# Mutating a minibinder against an Oscillibacter RelE/ParE toxin

The target was a type II toxin-antitoxin system RelE/ParE family toxin from Oscillibacter.

Target sequence: MSKYKVVTAHCVHAMLLQHTAFIAGVSTPAAKRFRDEFADVLKRLSENPFQFPPYEDPNLPKDVYRGAFFANWYKAVFSVSDNVVYLDAVIDCRAKSDTFWADK

Starting binder sequence: MSKREERYSEPGSSKSAELFKKEALEKAKELIEKKGALEKAKNYILAAVLFSDIDENLSIEDLMIILKAFIEKVKKLLKQ

The predicted pose of the binder on its target:
Amino acid sequence: MSKYKVVTAHCVHAMLLQHTAFIAGVSTPAAKRFRDEFADVLKRLSENPFQFPPYEDPNLPKDVYRGAFFANWYKAVFSVSDNVVYLDAVIDCRAKSDTFWADK
Amino acid sequence: MSKREERYSEPGSSKSAELFKKEALEKAKELIEKKGALEKAKNYILAAVLFSDIDENLSIEDLMIILKAFIEKVKKLLKQ
Repeated sequence: MSKYKVVTAHCVHAMLLQHTAFIAGVSTPAAKRFRDEFADVLKRLSENPFQFPPYEDPNLPKDVYRGAFFANWYKAVFSVSDNVVYLDAVIDCRAKSDTFWADK
Repeated sequence: MSKREERYSEPGSSKSAELFKKEALEKAKELIEKKGALEKAKNYILAAVLFSDIDENLSIEDLMIILKAFIEKVKKLLKQ
């Protein structure tokens, strides 16, 4: 069984903080659950990132990204290369637009 | 090679924990300087605690107690 190394882009740290801080303003238990669900996504990515479906966006290269849906409203956007999972964004699916590729 | 690796870190590593702390402190400083934003600053510190490696001598609960007390002191100074 192959295992994948998971790494997160530094811009994702700010995204996680912003989402978690917003949730904590509503409910501290909900912020803890958001963290726990994200940790579960990381574990599942390390086991088999291909269980998650392709992620499509007109501003992204086709057939490169996948998305792991979690915590009701969020998606972890990642790509896979050489047994490494590169997590590039955690987006709020209720938000209108996301241009995380501009930092590449 | 260095460009790609410089933009990523492993979850749970000391580098990742330092990035969470750095980003949260920068945002919290900004929010503390704004009138009426102290509760938002607290939320960023809590978020950083949730994503940090906590085996660095403090439990999450202990850190939250200390930060809450600090924020209350800053609130009093700003309202005088």

All structures and binding outcomes described here were predicted by computation, and none was measured experimentally.

## Helix 3 and the following loop

Round 1 changed binder asparagine 57 to aspartate, at a loop position with no lasting target contact. Predicted affinity was essentially unchanged, so the starting sequence remained the working design. Asp57 did not engage the target either, which probably explains why the added charge mattered little.

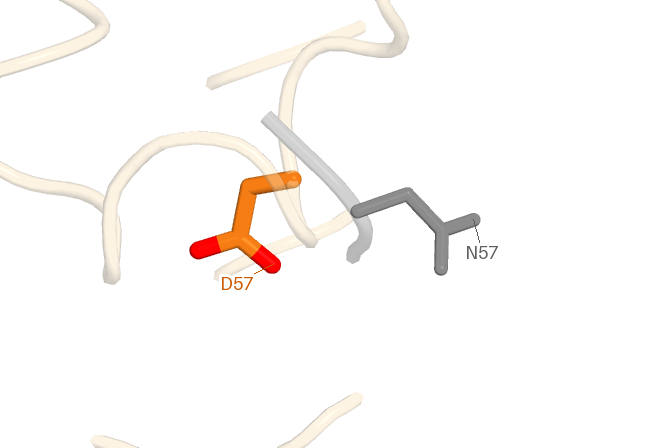
Asparagine 57 to aspartate, with the old side chain in gray overlaid on the new in orange; target residues, blue in close-ups, are too distant to appear here. Here and below, any dashes link polar atoms that lie close in one sampled model; the text goes by what most predictions agree on, which may be fewer bonds.

Round 2 combined arginine 7 to lysine, tyrosine 44 to arginine, leucine 46 to isoleucine and alanine 48 to leucine. Binder Arg7 had shared a backbone hydrogen bond with target His10, and Tyr44 had rested on target Leu17, Gln18 and Ala21; the other two only grazed the target. The variant was inferior by the score and was dropped. It gave no reliable bound structure. Charge or extra bulk beside target Leu17 may have disturbed hydrophobic packing.

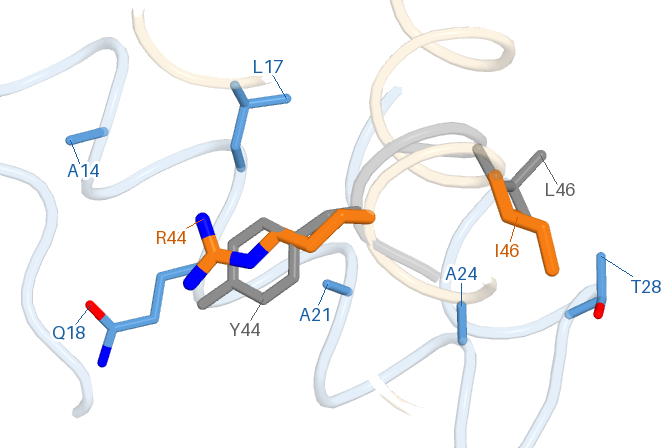
Tyrosine 44 to arginine and leucine 46 to isoleucine, near target Leu17, Gln18, Ala21, Ala24 and Thr28.

## Helices 2 to 4 and the loops

Round 3 introduced leucine 19 to isoleucine, glutamate 56 to lysine, isoleucine 60 to glutamate and leucine 63 to isoleucine. Only Leu19 had made steady contact, with target His10 and His13. Predicted affinity increased, and this became the working design. Ile19 kept both histidine contacts, Lys56 formed a backbone hydrogen bond with target Arg35, Glu60 brushed target Pro29, and Ile63 met target Lys32. Binder Ile54 also gained packing against target Phe38. The broader interface plausibly helped, though no single mutation could be credited.

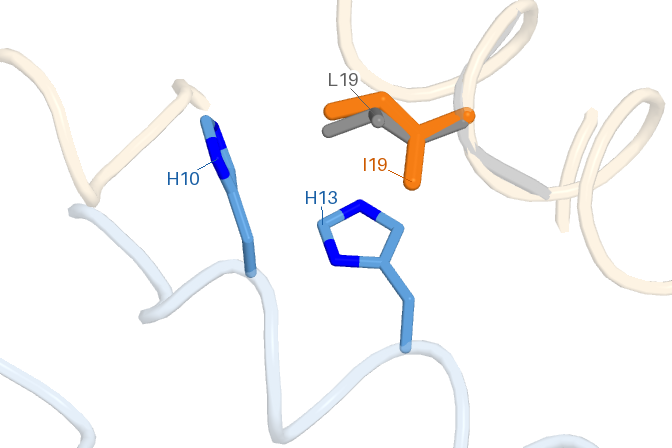
Leucine 19 to isoleucine, beside target His10 and His13.

Round 4 made the mutations proline 11 to alanine, phenylalanine 20 to isoleucine, asparagine 43 to isoleucine and aspartate 53 to leucine. Pro11 had contacted target Leu42, Phe20 target His13, Leu16 and Leu17, and Asn43 target Ala21 and Ala24, while Asp53 had just reached target Arg35. Predicted affinity decreased sharply, and the set was discarded. The complex could not be modelled with confidence. Losing the phenyl ring or proline's loop rigidity may have contributed.

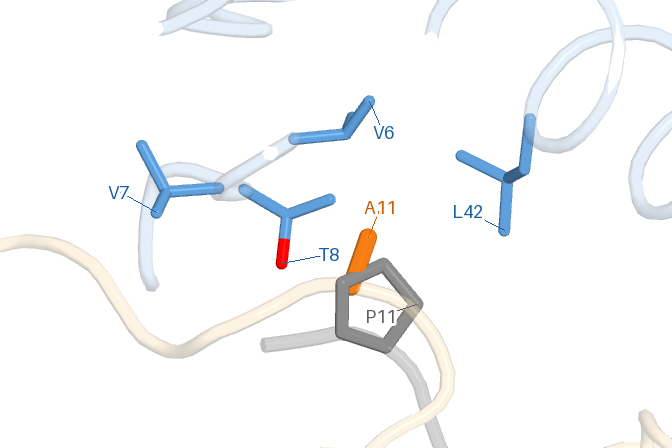
Proline 11 to alanine, with target Val6, Val7, Thr8 and Leu42.

## The loop along the target's strand

Round 5 changed tyrosine 8 to glutamine, serine 16 to methionine, glutamate 23 to leucine and asparagine 43 to alanine. Tyr8 had lain across target Val7, Thr8, Ala9, Tyr86 and Asp88, hydrogen-bonding to the last and to target His10. Ser16 had bonded to target His13 and Glu23 to the backbone of target Ala14, while Asn43 touched target Ala21 and Ala24. By the score the result was inferior, and it was not kept.

Gln8 only skimmed target Val7 and Thr8, and nearby binder Arg4 and Arg7 lost contacts. Met16 and Leu23 leaned on target His13, and Ala43 on target Ala21. Removing the tyrosine probably loosened this end of the binder, although the hydrogen bonds lost from helix 2 may also have mattered.

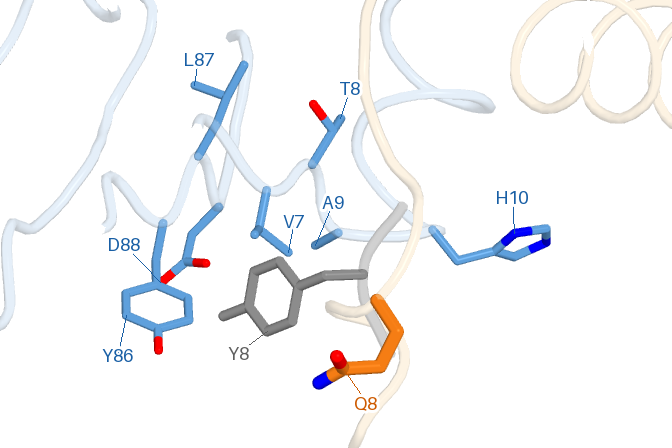
Tyrosine 8 to glutamine, with target Val7, Thr8, Ala9, His10, Tyr86 and Asp88.

Round 6 changed serine 9 to valine, where the binder's backbone hydrogen-bonded to target Thr8. Predicted affinity increased, and the mutation was carried forward. Val9 preserved that bonding, while binder Tyr8 lost its backbone bond to target His10, so the contacts did not explain the gain. Valine favors extended backbones and may have steadied the loop against the target's strand.

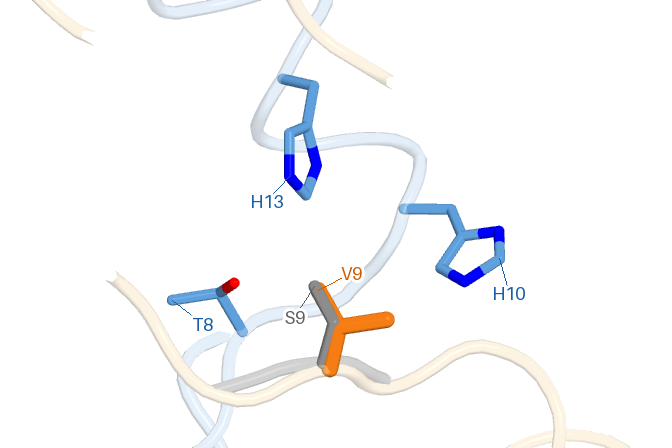
Serine 9 to valine, near target Thr8, His10 and His13.

## Positions around the target's helices

In round 7, the mutation was aspartate 53 to asparagine, at a helix 3 position in marginal contact with target Arg35. The variant proved superior by the score and became the working design. Asn53 touched the arginine just as lightly, leaving the contacts uninformative. Removing a negative charge near the helix's C-terminal end may have stabilized the binder.

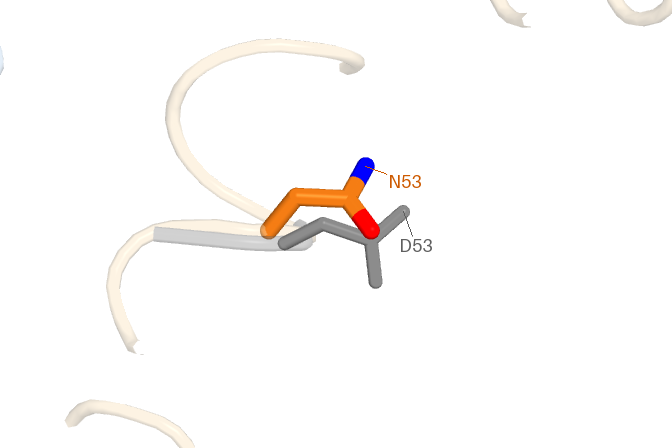
Aspartate 53 to asparagine, with no target residue near enough to draw.

Round 8 changed alanine 24 to glycine, removing a helix 2 methyl group that sat against target Leu17. Predicted affinity held about level, and alanine was retained. Gly24 scarcely reached the leucine, suggesting that this small contact contributed little.

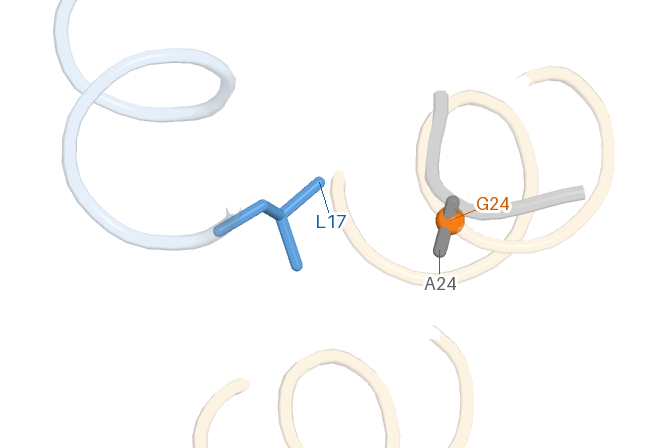
Alanine 24 to glycine, beside target Leu17.

Round 9 tested glutamate 23 to lysine, replacing the hydrogen-bond partner of the target's Ala14 backbone. The two designs were comparable by the score, so the working design stood. Lys23 lay against target His13 and Ala14, and binder Ile54 lost its packing with target Arg35. The new contacts may have roughly offset those lost.

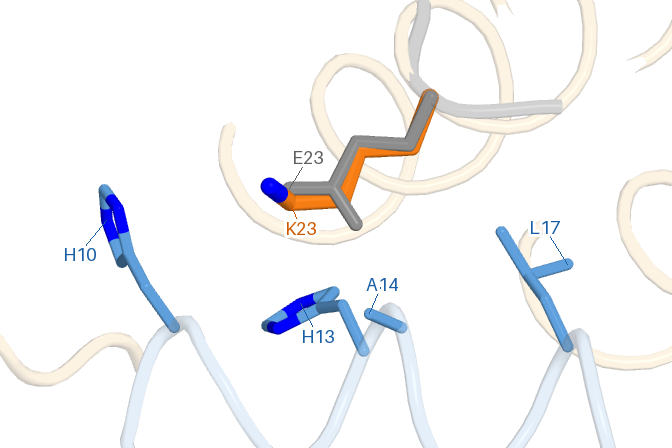
Glutamate 23 to lysine, with target His10, His13, Ala14 and Leu17.

Round 10 repeated asparagine 57 to aspartate, at a position still lacking steady target contact. Again predicted affinity hardly moved, and the mutation was left out. Asp57 found no partner, consistent with a site outside the interface.

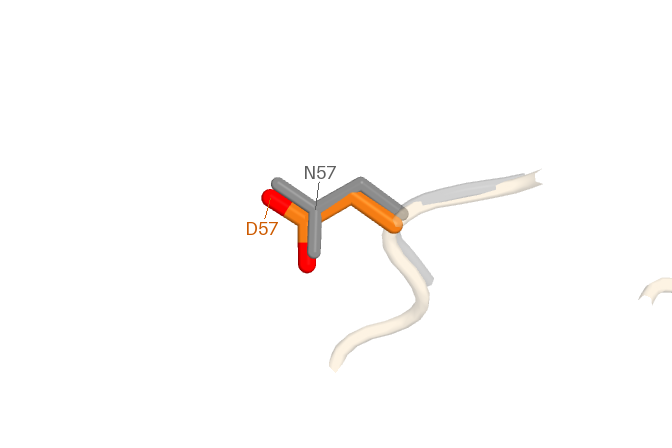
Asparagine 57 to aspartate, with no target residue in drawing range.

Round 11 combined tyrosine 8 to serine, serine 16 to leucine, phenylalanine 20 to lysine and leucine 50 to tryptophan. Tyr8 had covered the target's strands, Ser16 had bonded to target His13, and Phe20 had contacted target His13, Leu16 and Leu17. Leu50 had nestled against target Ala31, Lys32 and Arg35. A large decrease in predicted affinity followed, and none was retained. No dependable binding arrangement emerged. Losing aromatic packing, placing charge against leucines and crowding the Leu50 site were all plausible causes.

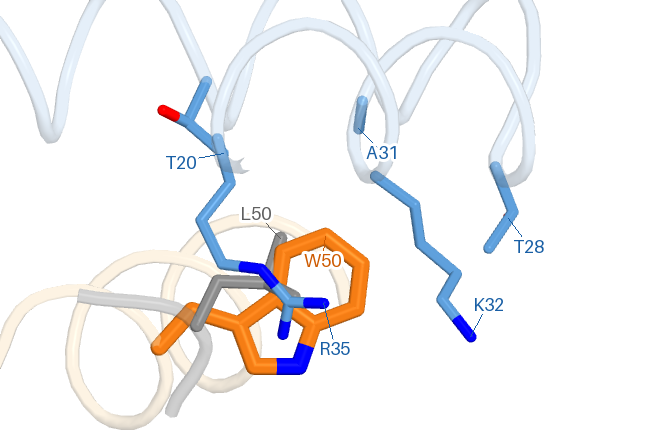
Leucine 50 to tryptophan, among target Thr20, Thr28, Ala31, Lys32 and Arg35.

Round 12 brought glutamate 6 to asparagine, serine 16 to phenylalanine, glutamate 23 to histidine and leucine 58 to tryptophan. Ser16 and Glu23 had hydrogen-bonded to target His13 and Ala14, respectively, while Glu6 and Leu58 grazed target His10 and Lys32. This design was inferior by the score and was set aside.

Asn6 and Trp58 stayed peripheral. His23 bonded to target His13 and also met target Ala14 and Leu17, but Phe16 merely brushed target Thr8. Binder Glu10 lost its salt bridge to target Lys5, and Pro11 its contact with target Val6. The bulky phenylalanine may have displaced that loop.

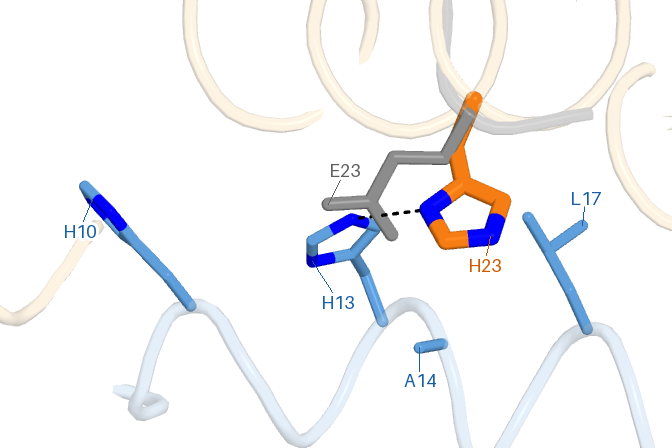
Glutamate 23 to histidine, with target His10, His13, Ala14 and Leu17.

## The region facing target Arg35, with helices 2 and 4

Round 13 changed isoleucine 54 to glutamine, at a loop position packed against target Arg35, Phe38 and Ala39. Predicted affinity decreased, and isoleucine stayed. Gln54 kept only the arginine contact, suggesting that a polar amide was a poor match for the nonpolar surface of target Phe38 and Ala39.

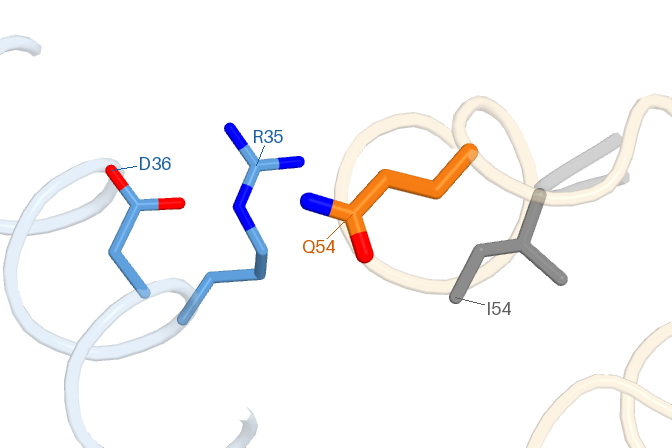
Isoleucine 54 to glutamine, with the old binder overlaid on the new pose, near target Arg35 and Asp36.

Round 14 joined glutamate 23 to lysine, asparagine 57 to aspartate, isoleucine 66 to lysine and leucine 67 to methionine. Only Glu23 had steadily engaged the target, at the backbone of its Ala14. The combination was superior by the score and became the working design. Lys23 rested on target His13 and Ala14, and binder Asn43 gained a hydrogen bond to the backbone of target Ala21. The other new residues made no lasting target contact. Because the first two mutations had each been neutral alone, the gain probably arose from the helix 4 pair or from a joint effect.

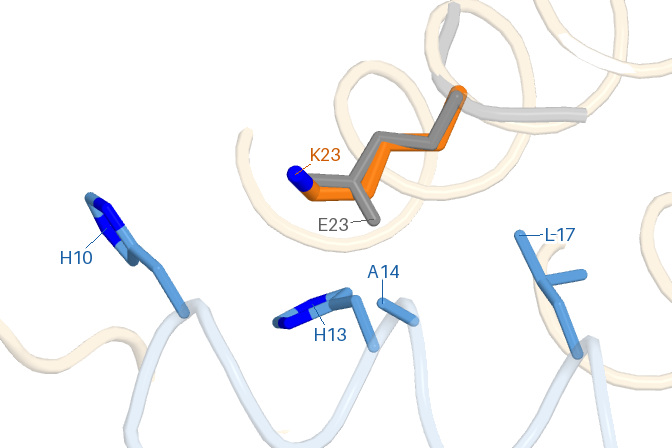
Glutamate 23 to lysine, beside target His10, His13, Ala14 and Leu17.

Round 15 reverted lysine 56 to glutamate, where the binder made a backbone hydrogen bond with target Arg35. There was no appreciable change in predicted affinity, and lysine was kept. Glu56 made the same backbone bond, which probably explains why either charge was tolerated.

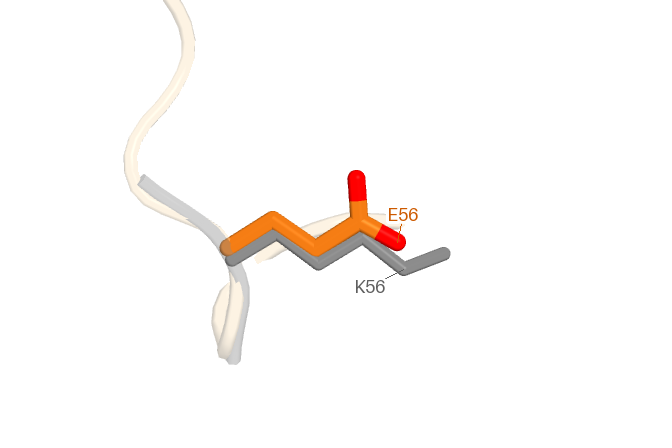
Lysine 56 to glutamate, with no target residue close enough to show.

Round 16 altered helix 3 with alanine 47 to threonine, alanine 48 to leucine, leucine 50 to glutamate and phenylalanine 51 to tyrosine. Ala47 had sat against target Leu17 and Thr20, with Ala48 just reaching the former. Leu50 had contacted target Ala31, Lys32 and Arg35, and Phe51 target Leu16, Thr20, Phe34, Arg35 and Phe38. The variant was far inferior by the score and was rejected. Its placement on the target was uncertain. Added polarity and bulk likely disrupted a close, largely nonpolar fit, though the individual effects could not be separated.

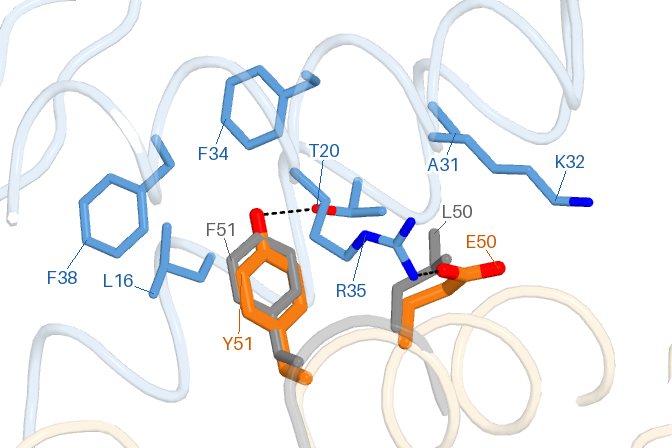
Phenylalanine 51 to tyrosine and leucine 50 to glutamate, with target Leu16, Thr20, Ala31, Lys32, Phe34, Arg35 and Phe38.

## The whole interface

The best design came from round 14 and was far superior to the start by the score. It carried the mutations of rounds 3, 6, 7 and 14, and its interface was predicted with confidence.

Final binder sequence: MSKREERYVEPGSSKSAEIFKKKALEKAKELIEKKGALEKAKNYILAAVLFSNIDKDLSEEDIMIKMKAFIEKVKKLLKQ

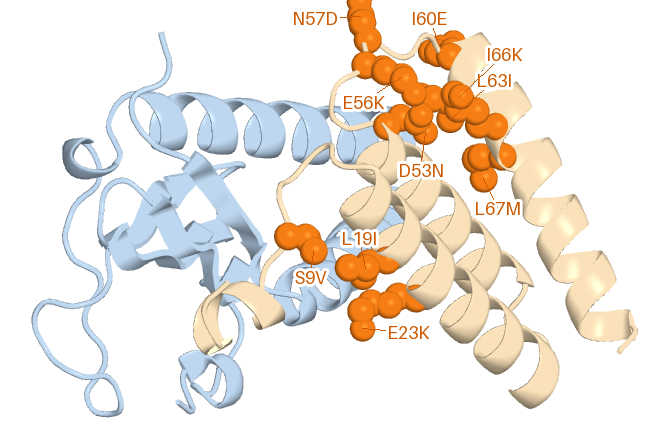
The final complex, with the target in pale blue, the binder in pale orange and side chains that differ from the start as orange spheres.

The predictions favored a hydrophobic binder face against the target's helices. Binder Phe20 and Tyr44 supplied aromatic rings around target Leu17, Phe51 bridged target Leu16, Phe34 and Phe38, and small Ala47 fitted against target Thr20. Aliphatic Leu50 and Ile54 on the binder flanked target Arg35. Of these, only Ile54 was tested alone; support for the others came from contacts and grouped mutations.

Along the target's strands, the favored binder loop had aromatic Tyr8, Val9 pairing its backbone with target Thr8, and Pro11 against target Leu42. Neutral asparagine was preferred to aspartate at binder position 53, whereas positions 23 and 56 accepted either charge. Small, polar Ser16 appeared to suit target His13, although larger replacements were only tried alongside other mutations.

The predictions disfavored polar glutamine at binder position 54, as well as combinations that removed the rings at 8 or 20, enlarged 16 or 48, or put charge or extra bulk into the contact face of helix 3.